The target is the pEK499-p136 HEPN domain-containing protein from unclassified Acidovorax.

Target sequence: MEKQDELLIASYYALTWWAETLNQRHFESPAFDAMPFRDTFVKSRLQSGEGPIALLMPSLYVALVLPRETIFDQYASDFEAIDRQLGRFARNVQTTYKKEQEGNIAFTRHIRNAVSHARTEWMGDGARFHDENSKTSEAFSAEIGIQGLNWLMSALQQIVLKRVRDIQIRQASDNNA

Starting minibinder: MTLAEIVATMDDEELEAYAKQLNEEAYEDVDPDDELIEAARNSPPDYAIIYYYLRRLRRRARR

Predicted starting complex, target first:
Amino acid sequence: MEKQDELLIASYYALTWWAETLNQRHFESPAFDAMPFRDTFVKSRLQSGEGPIALLMPSLYVALVLPRETIFDQYASDFEAIDRQLGRFARNVQTTYKKEQEGNIAFTRHIRNAVSHARTEWMGDGARFHDENSKTSEAFSAEIGIQGLNWLMSALQQIVLKRVRDIQIRQASDNNA
Amino acid sequence: MTLAEIVATMDDEELEAYAKQLNEEAYEDVDPDDELIEAARNSPPDYAIIYYYLRRLRRRARR
Repeated sequence: MEKQDELLIASYYALTWWAETLNQRHFESPAFDAMPFRDTFVKSRLQSGEGPIALLMPSLYVALVLPRETIFDQYASDFEAIDRQLGRFARNVQTTYKKEQEGNIAFTRHIRNAVSHARTEWMGDGARFHDENSKTSEAFSAEIGIQGLNWLMSALQQIVLKRVRDIQIRQASDNNA
Repeated sequence: MTLAEIVATMDDEELEAYAKQLNEEAYEDVDPDDELIEAARNSPPDYAIIYYYLRRLRRRARR
């Protein structure tokens, strides 16, 4: 197994752990309440709901940045579909990228770059992402509502899962040989 | 009316129902043959990110 595959599988574990614990309200459960933490501040923030939502940005990093940029080429049609749907949730979209002046905006690449450089900001109903190419001075800014961010995470998990399943099929075949 | 003003008066049941509604709206007008979108529909985190965001927003608005 290649080191890149190991990192991708670990990314899937992290995303699944975060998404399932949110979905099942683990941080509000008696089981979580009974867990001792050395750092009681962190436990308190997870129980309050501040920690779970704050982890959205790290989760985007895990989903978009850790798989490396080649994933955008490997799943280009999936990312094109995601980019079209994100346009429904985007507001105040501003871009000086020449290739985007005809309406084909690469939202996911811009979000990846924004997250990797910590150019993100929480707002009233979602988050703002800013991307900038220092070599060309091209810039992008958009606000994505919480509906779109929730949707985006579900869609990104499906892409990561597709990749993990391909790795698992290869591993199962090797083990049966 | 701001999202904060909308959620400020909701109890937990109303808030969860609203988060589910917002999640379902995200899949309106989607091509039903889009395999990626259909696989995402009920996958984790489902509506949970919306719900936790709305809880935080409600808490702030009640100040």

All structures and binding effects described here are computed predictions, not laboratory measurements.

## Variant 1

What does Y27F/Y53F, removing a hydroxyl from each of binder helices 2 and 4, do?

Result: The modelled interface improves, and this becomes the baseline. Phe27 still packs on target Trp151. Tyr53 hydrogen-bonded to the target backbone from Met123 to Gly126; Phe53 gives that up, keeps target Ile53, Trp122 and Ile146, and adds Leu149. This greasy pocket may prefer a nonpolar ring, though the two mutations share the credit.

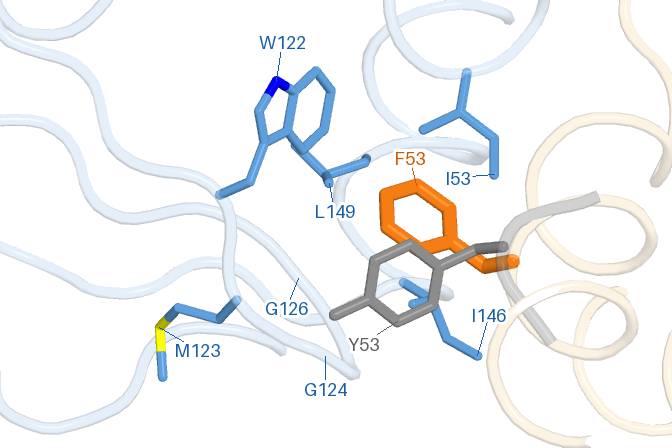
Y53F among target Ile53, Trp122, Ile146 and Leu149, with the old side chain gray, the new orange and target residues blue. Throughout, dashed lines are the polar contacts of just the one model drawn; some don't hold up in repeat predictions, and the text doesn't count them.

## Variant 2

How does I50Y/R55K, in helix 4, fare?

Result: It scores far below the baseline. Tyr50 retains isoleucine's contacts with target Ile146, Gln147 and Asn150, and Lys55 preserves the salt bridge to target Glu28. Binder Phe53 loses target Leu149, perhaps because the bulkier tyrosine shifts the helix.

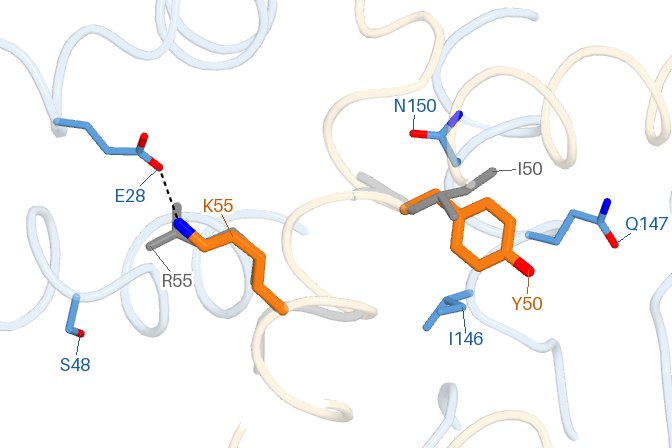
I50Y/R55K near target Glu28, Ile146, Gln147 and Asn150.

## Variant 3

What if R55K comes with the original tyrosine, as F53Y/R55K?

Result: The pair is inferior by the score. Lys55 again pairs with target Glu28. Tyr53 regains backbone hydrogen bonds but loses target Leu149, a trade that may be unfavorable.

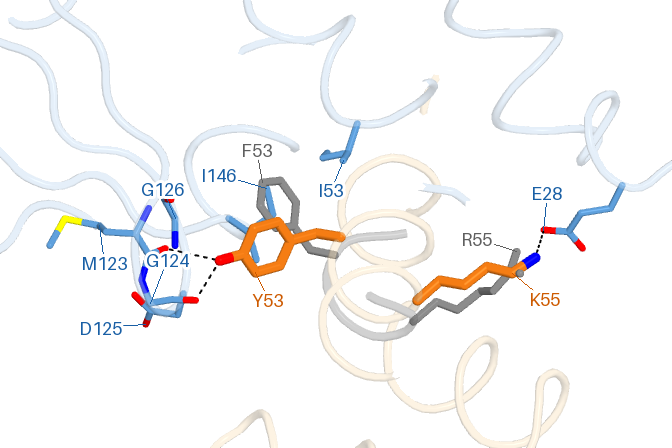
F53Y/R55K near target Glu28, Ile53 and Met123 to Gly126.

## Variant 4

What comes of P45H/A48F/I50Y, three rings around the start of helix 4?

Result: The modelled interface deteriorates sharply, and the binder cannot be placed reliably. Pro45 lay against target Ala19, Met153 and Ser154, Ala48 against Leu22, and Ile50 against Ile146. Crowding is plausible, but the new contacts are unknown.

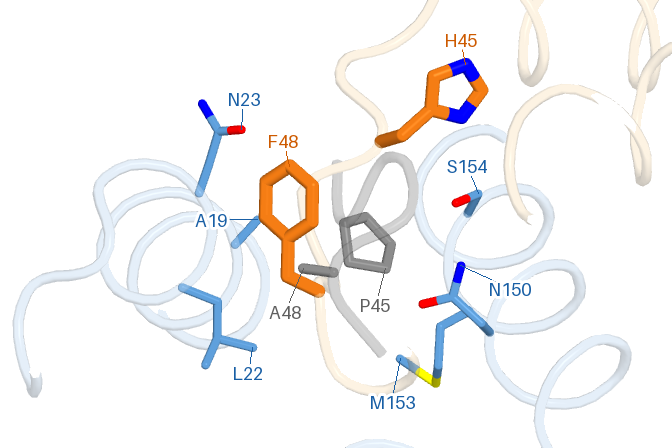
P45H and A48F near target Ala19, Leu22 and Met153.

## Variant 5

How do polar side chains in helix 3, L36S/A40Q, compare?

Result: They score far below the baseline. Leu36 packed on target Asp78, Ile82, Gln158 and Ile159, whereas Ser36 only grazes Ala81. Gln40 adds a hydrogen bond to target Trp151, which probably cannot repay the lost hydrophobic packing.

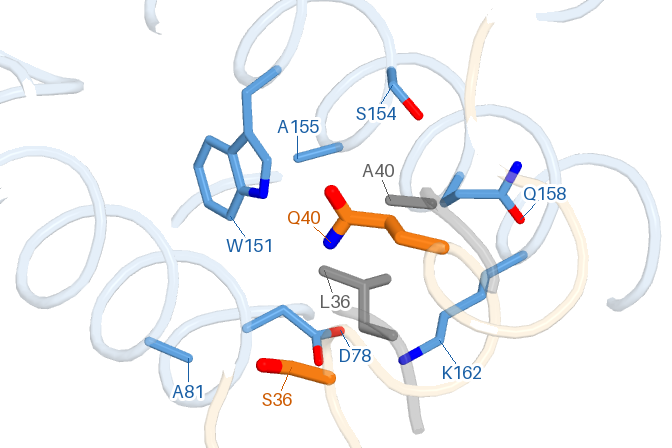
L36S/A40Q near target Asp78, Ala81, Trp151 and Gln158.

## Variant 6

What about A40S/Y47W/I50T, spanning helix 3, a loop and helix 4?

Result: By the score, it is greatly inferior. Ser40 hydrogen-bonds to target Trp151, and Trp47 settles against target Asn23 and Arg25, where tyrosine had little contact. The smaller, more polar Thr50 stops packing on target Gln147 and Asn150, which may outweigh those gains.

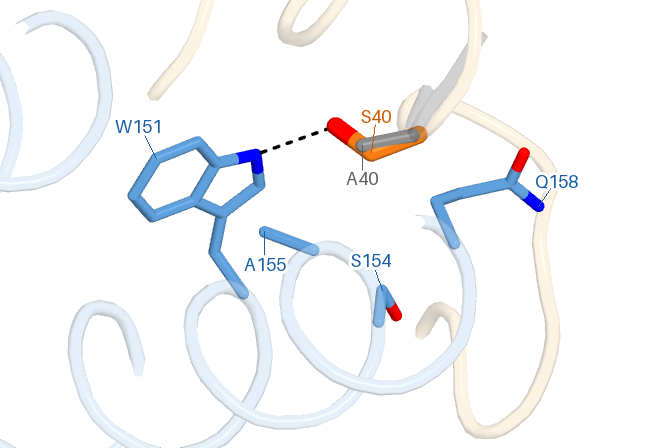
A40S beside target Trp151, Ser154 and Ala155.

## Variant 7

How does A26V/I49M/R56I, in helices 2 and 4, perform?

Result: The modelled interface deteriorates. Val26 adds packing on target Gln147 and Trp151, but its backbone bond moves from Arg88 to Gln85. Met49 exchanges target Met153 for Ile146 and Leu149 and loses the backbone bond to Asn150. Ile56 cannot keep arginine's salt bridge to target Glu50. These polar losses may be responsible.

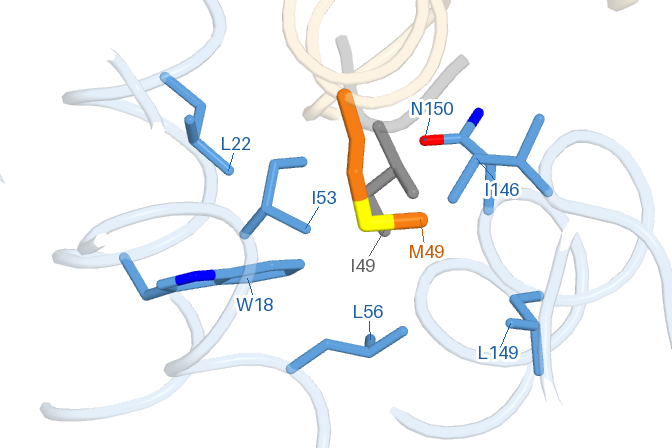
I49M among target Trp18, Leu56, Leu149 and Asn150.

## Variant 8

What follows from A26W/S43L/R55N, in helix 2, a loop and helix 4?

Result: It scores well below the baseline. Trp26 covers more of the target, including Gly148 and Trp151, but loses the backbone bond to Arg88. Leu43 forfeits serine's hydrogen bond to target Gln158, and neutral Asn55 hardly reaches target Glu28. Extra bulk apparently does not replace these polar links.

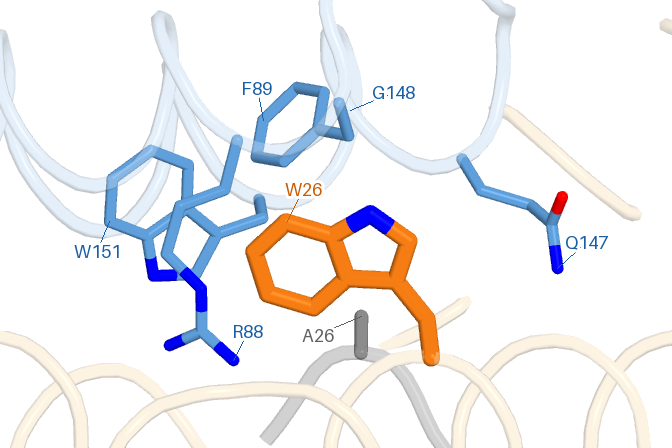
A26W beside target Arg88, Phe89 and Trp151.

## Variant 9

What is the effect of L3V/L54I, in helices 1 and 4?

Result: The variant is inferior by the score. Val3 loses leucine's already faint target contact, and Ile54 only brushes target Ile146, where Leu54 packed. Both new residues are beta-branched and may also suit helices less well.

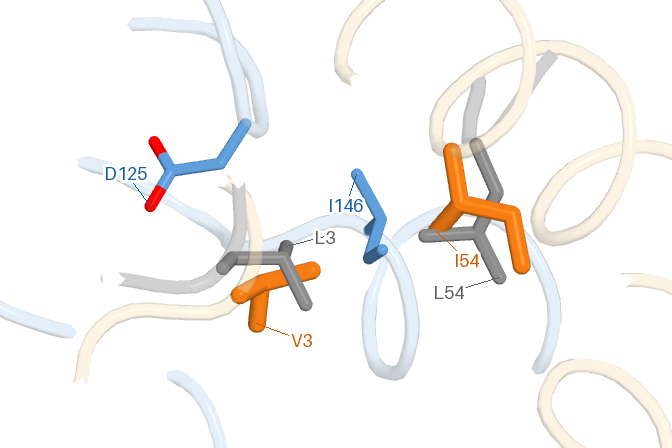
L3V/L54I near target Asp125 and Ile146.

## Variant 10

How does A26G/F53Y, in helices 2 and 4, turn out?

Result: It falls far below the baseline, with no dependable binding pose. Other Tyr53 designs do dock, so suspicion falls on glycine, which removes the methyl group facing target Phe89 and may loosen helix 2.

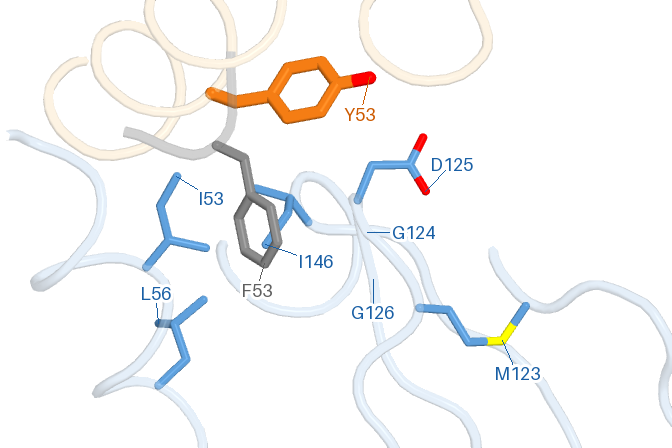
F53Y near target Ile53, Met123 to Gly126 and Ile146.

## Variant 11

What do two phenylalanines in helix 4, Y52F/R56F, do?

Result: The modelled interface deteriorates. Phe52 keeps tyrosine's packing but cannot hydrogen-bond to target Glu28. Phe56 touches target Glu50 without arginine's salt bridge or its bond to the Met123 backbone. This acidic edge seems to favor polar partners.

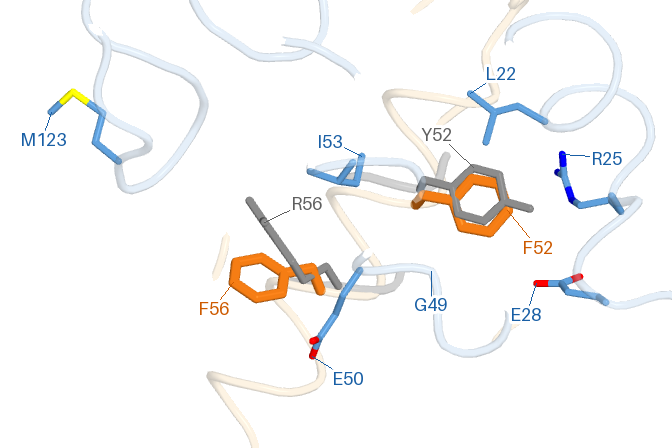
Y52F/R56F near target Glu28, Glu50 and Met123.

## Variant 12

And F53Y/L57F, one turn apart on helix 4?

Result: This pair scores below the baseline. Phe57, like leucine, scarcely meets target Gly124. Tyr53 bonds to the backbone of target Gly124 and Asp125 but leaves Ile53, Trp122 and Leu149, suggesting a poorer hydrophobic fit.

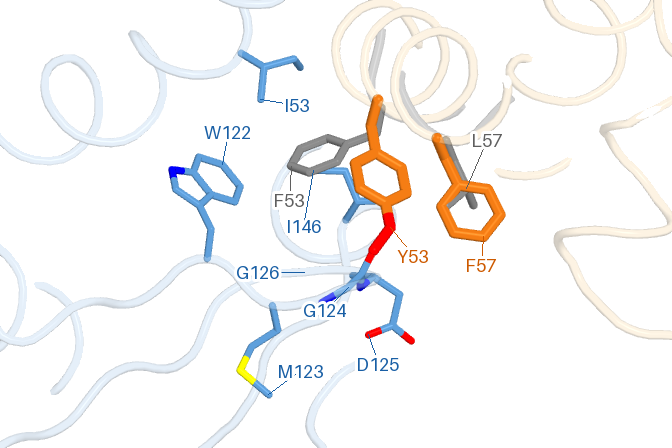
F53Y/L57F near target Trp122, Gly124 and Asp125.

## Variant 13

How does F27Y/R63Q, in helix 2 and at the C-terminus, compare?

Result: By the score, it is inferior. Either ring at position 27 packs on target Trp151, and neither residue at 63 holds a target contact. Some packing fades elsewhere, including binder Ile37 on target Ile82, but the contacts offer no clear cause.

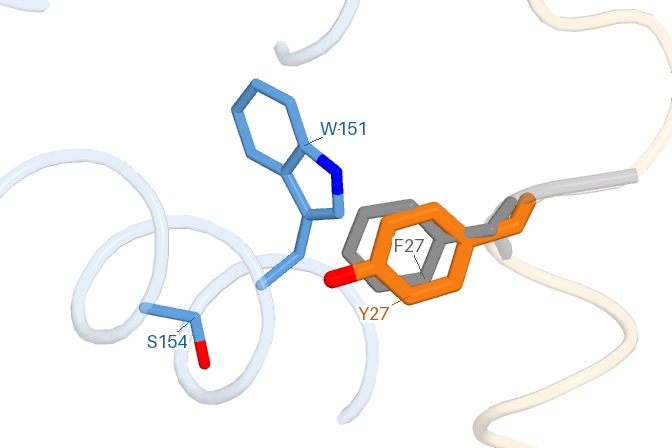
F27Y near target Trp151 and Ser154.

## Variant 14

What if both original tyrosines return with a third in a loop, as F27Y/V30Y/F53Y?

Result: The modelled interface deteriorates. Tyr27 stays on target Trp151, and Tyr30 is as peripheral as valine was. Tyr53 again trades target Leu149 for backbone bonds, consistent with a preference for phenylalanine.

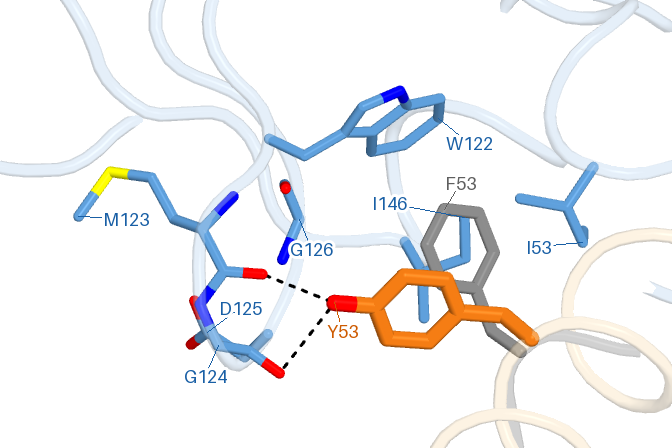
F53Y beside target Trp122 and Met123 to Gly126.

## Variant 15

Where does L22F/E25F/I49V, in helices 2 and 4, land?

Result: Far below the baseline, and without a trustworthy pose. Binder Leu22 packed on target Gln147, which Glu25 only skimmed, while Ile49 lay among target Trp18, Leu56 and Met153. Valine may underfill that pocket, or the new rings may disturb helix 2.

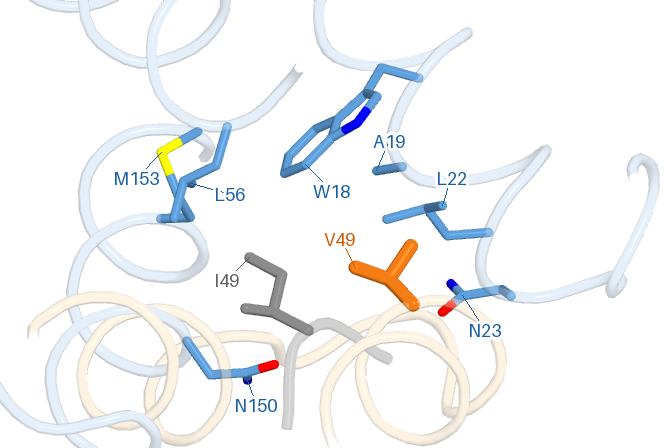
I49V, laid onto the baseline's pose, near target Trp18, Leu56 and Met153.

## Variant 16

What does E13D/A40M/A48G, one mutation each in helices 2, 3 and 4, do?

Result: It is superior by the score and becomes the baseline. Asp13 forms a salt bridge to target Arg25, where glutamate had no lasting contact. Met40 keeps target Ser154 and Ala155 and extends to Trp151. Gly48 swaps packing on target Leu22 for a backbone bond to target Asn23, perhaps through a closer approach. Any of the three may contribute.

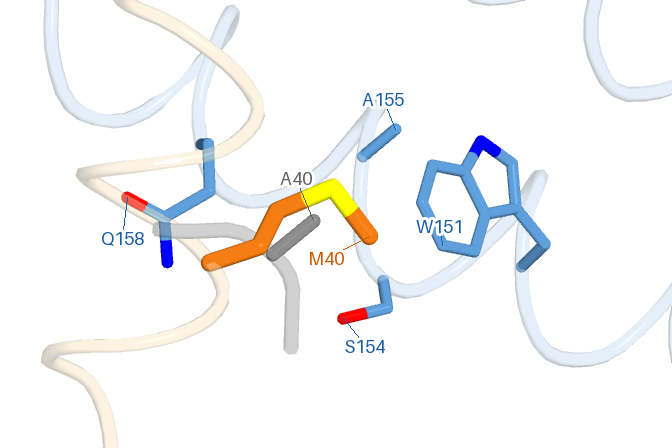
A40M against target Trp151, Ser154 and Ala155.

## Variant 17

How do the conservative mutations E16D/L36I, in helices 2 and 3, fare?

Result: The modelled interface deteriorates greatly. The shorter Asp16 still pairs with target Arg25 but no longer packs on it, and binder Asp13 loses its bridge. Ile36 gains target Ile159 while losing Ile82 and Ala155. Side-chain length and branching appear to matter here.

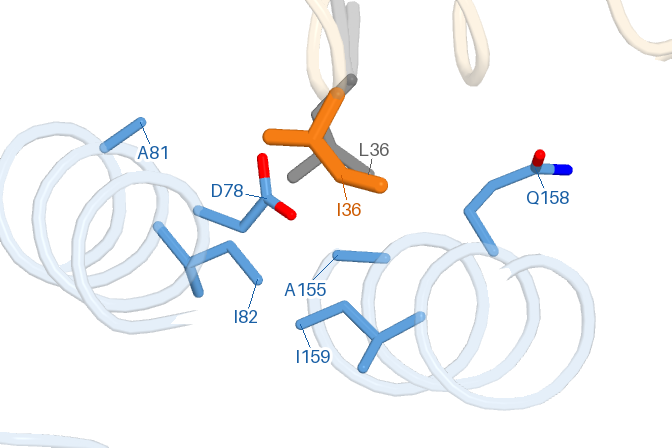
L36I near target Ile82, Ala155 and Ile159.

## Variant 18

What about D29W/Y47R/L54Y, in two loops and helix 4?

Result: It scores far below the baseline, and its placement is uncertain. Trp29 cannot replace aspartate's salt bridge to target Arg88. The other mutations alter Tyr47, which bonded to target Asn23, and Leu54, which packed on target Ile146. Their separate effects are unknown.

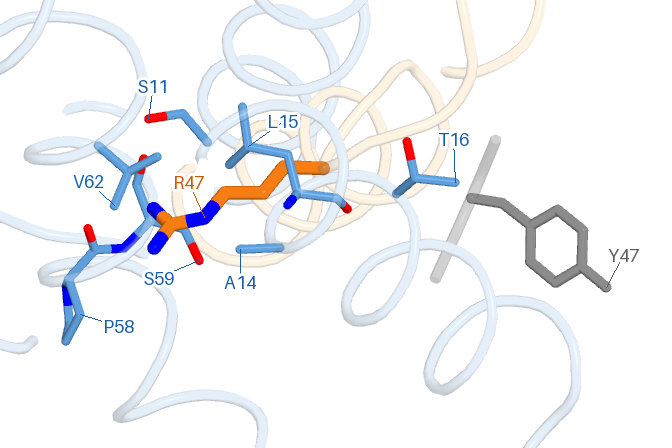
Y47R, laid onto the baseline's pose, near target Ala14, Leu15 and Pro58.

## Variant 19

What does G48L/Y52W/F53H do to helix 4?

Result: The variant is inferior by the score. Leu48 packs on target Leu22, Asn23 and Arg25 but lacks glycine's backbone bond. Trp52 loses the hydrogen bond to target Glu28 and much of tyrosine's packing. His53 bonds to the backbone of target Asp125 and leaves Ile53, Trp122 and Leu149, again suggesting that polar rings fit this pocket poorly.

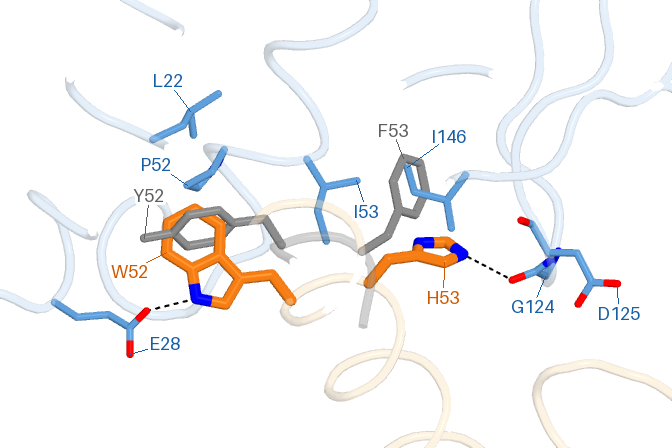
Y52W/F53H near target Glu28, Ile53 and Asp125.

## The overall best design

Variant 16, carrying E13D/Y27F/A40M/A48G/Y53F, scores far above the starting design, and its interface is predicted with confidence.

Final sequence: MTLAEIVATMDDDELEAYAKQLNEEAFEDVDPDDELIEAMRNSPPDYGIIYYFLRRLRRRARR

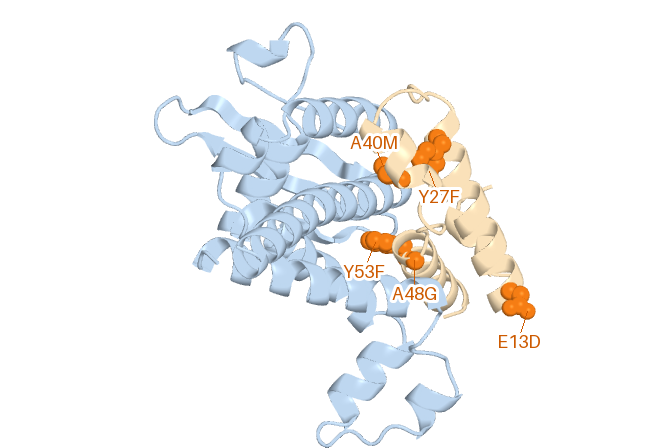
The final complex, with the target pale blue, the binder pale orange and side chains that differ from the start as orange spheres.

## What the target wants

The predictions favor a hydrophobic center, though every variant combined mutations, so single-position preferences are inferences. On binder helix 4, Ile49 sits by target Trp18 and Met153, Ile50 and Leu54 cover target Ile146, and Phe53 reaches target Trp122 and Leu149. Binder Ala26, Phe27, Ile37 and Met40 gather around target Trp151, with Leu36 on target Ile82.

Around that center, the predictions favor matched polar groups: binder Asp13 and Glu16 for target Arg25, Asp29 for target Arg88, Tyr52 and Arg55 for target Glu28, and Arg56 for target Glu50.

They favor small residues at binder positions 26 (alanine) and 48 (glycine). They disfavor polar rings at 53, tyrosine or threonine at 50, serine or isoleucine at 36, and exchanging salt bridges at the edge for hydrophobic bulk.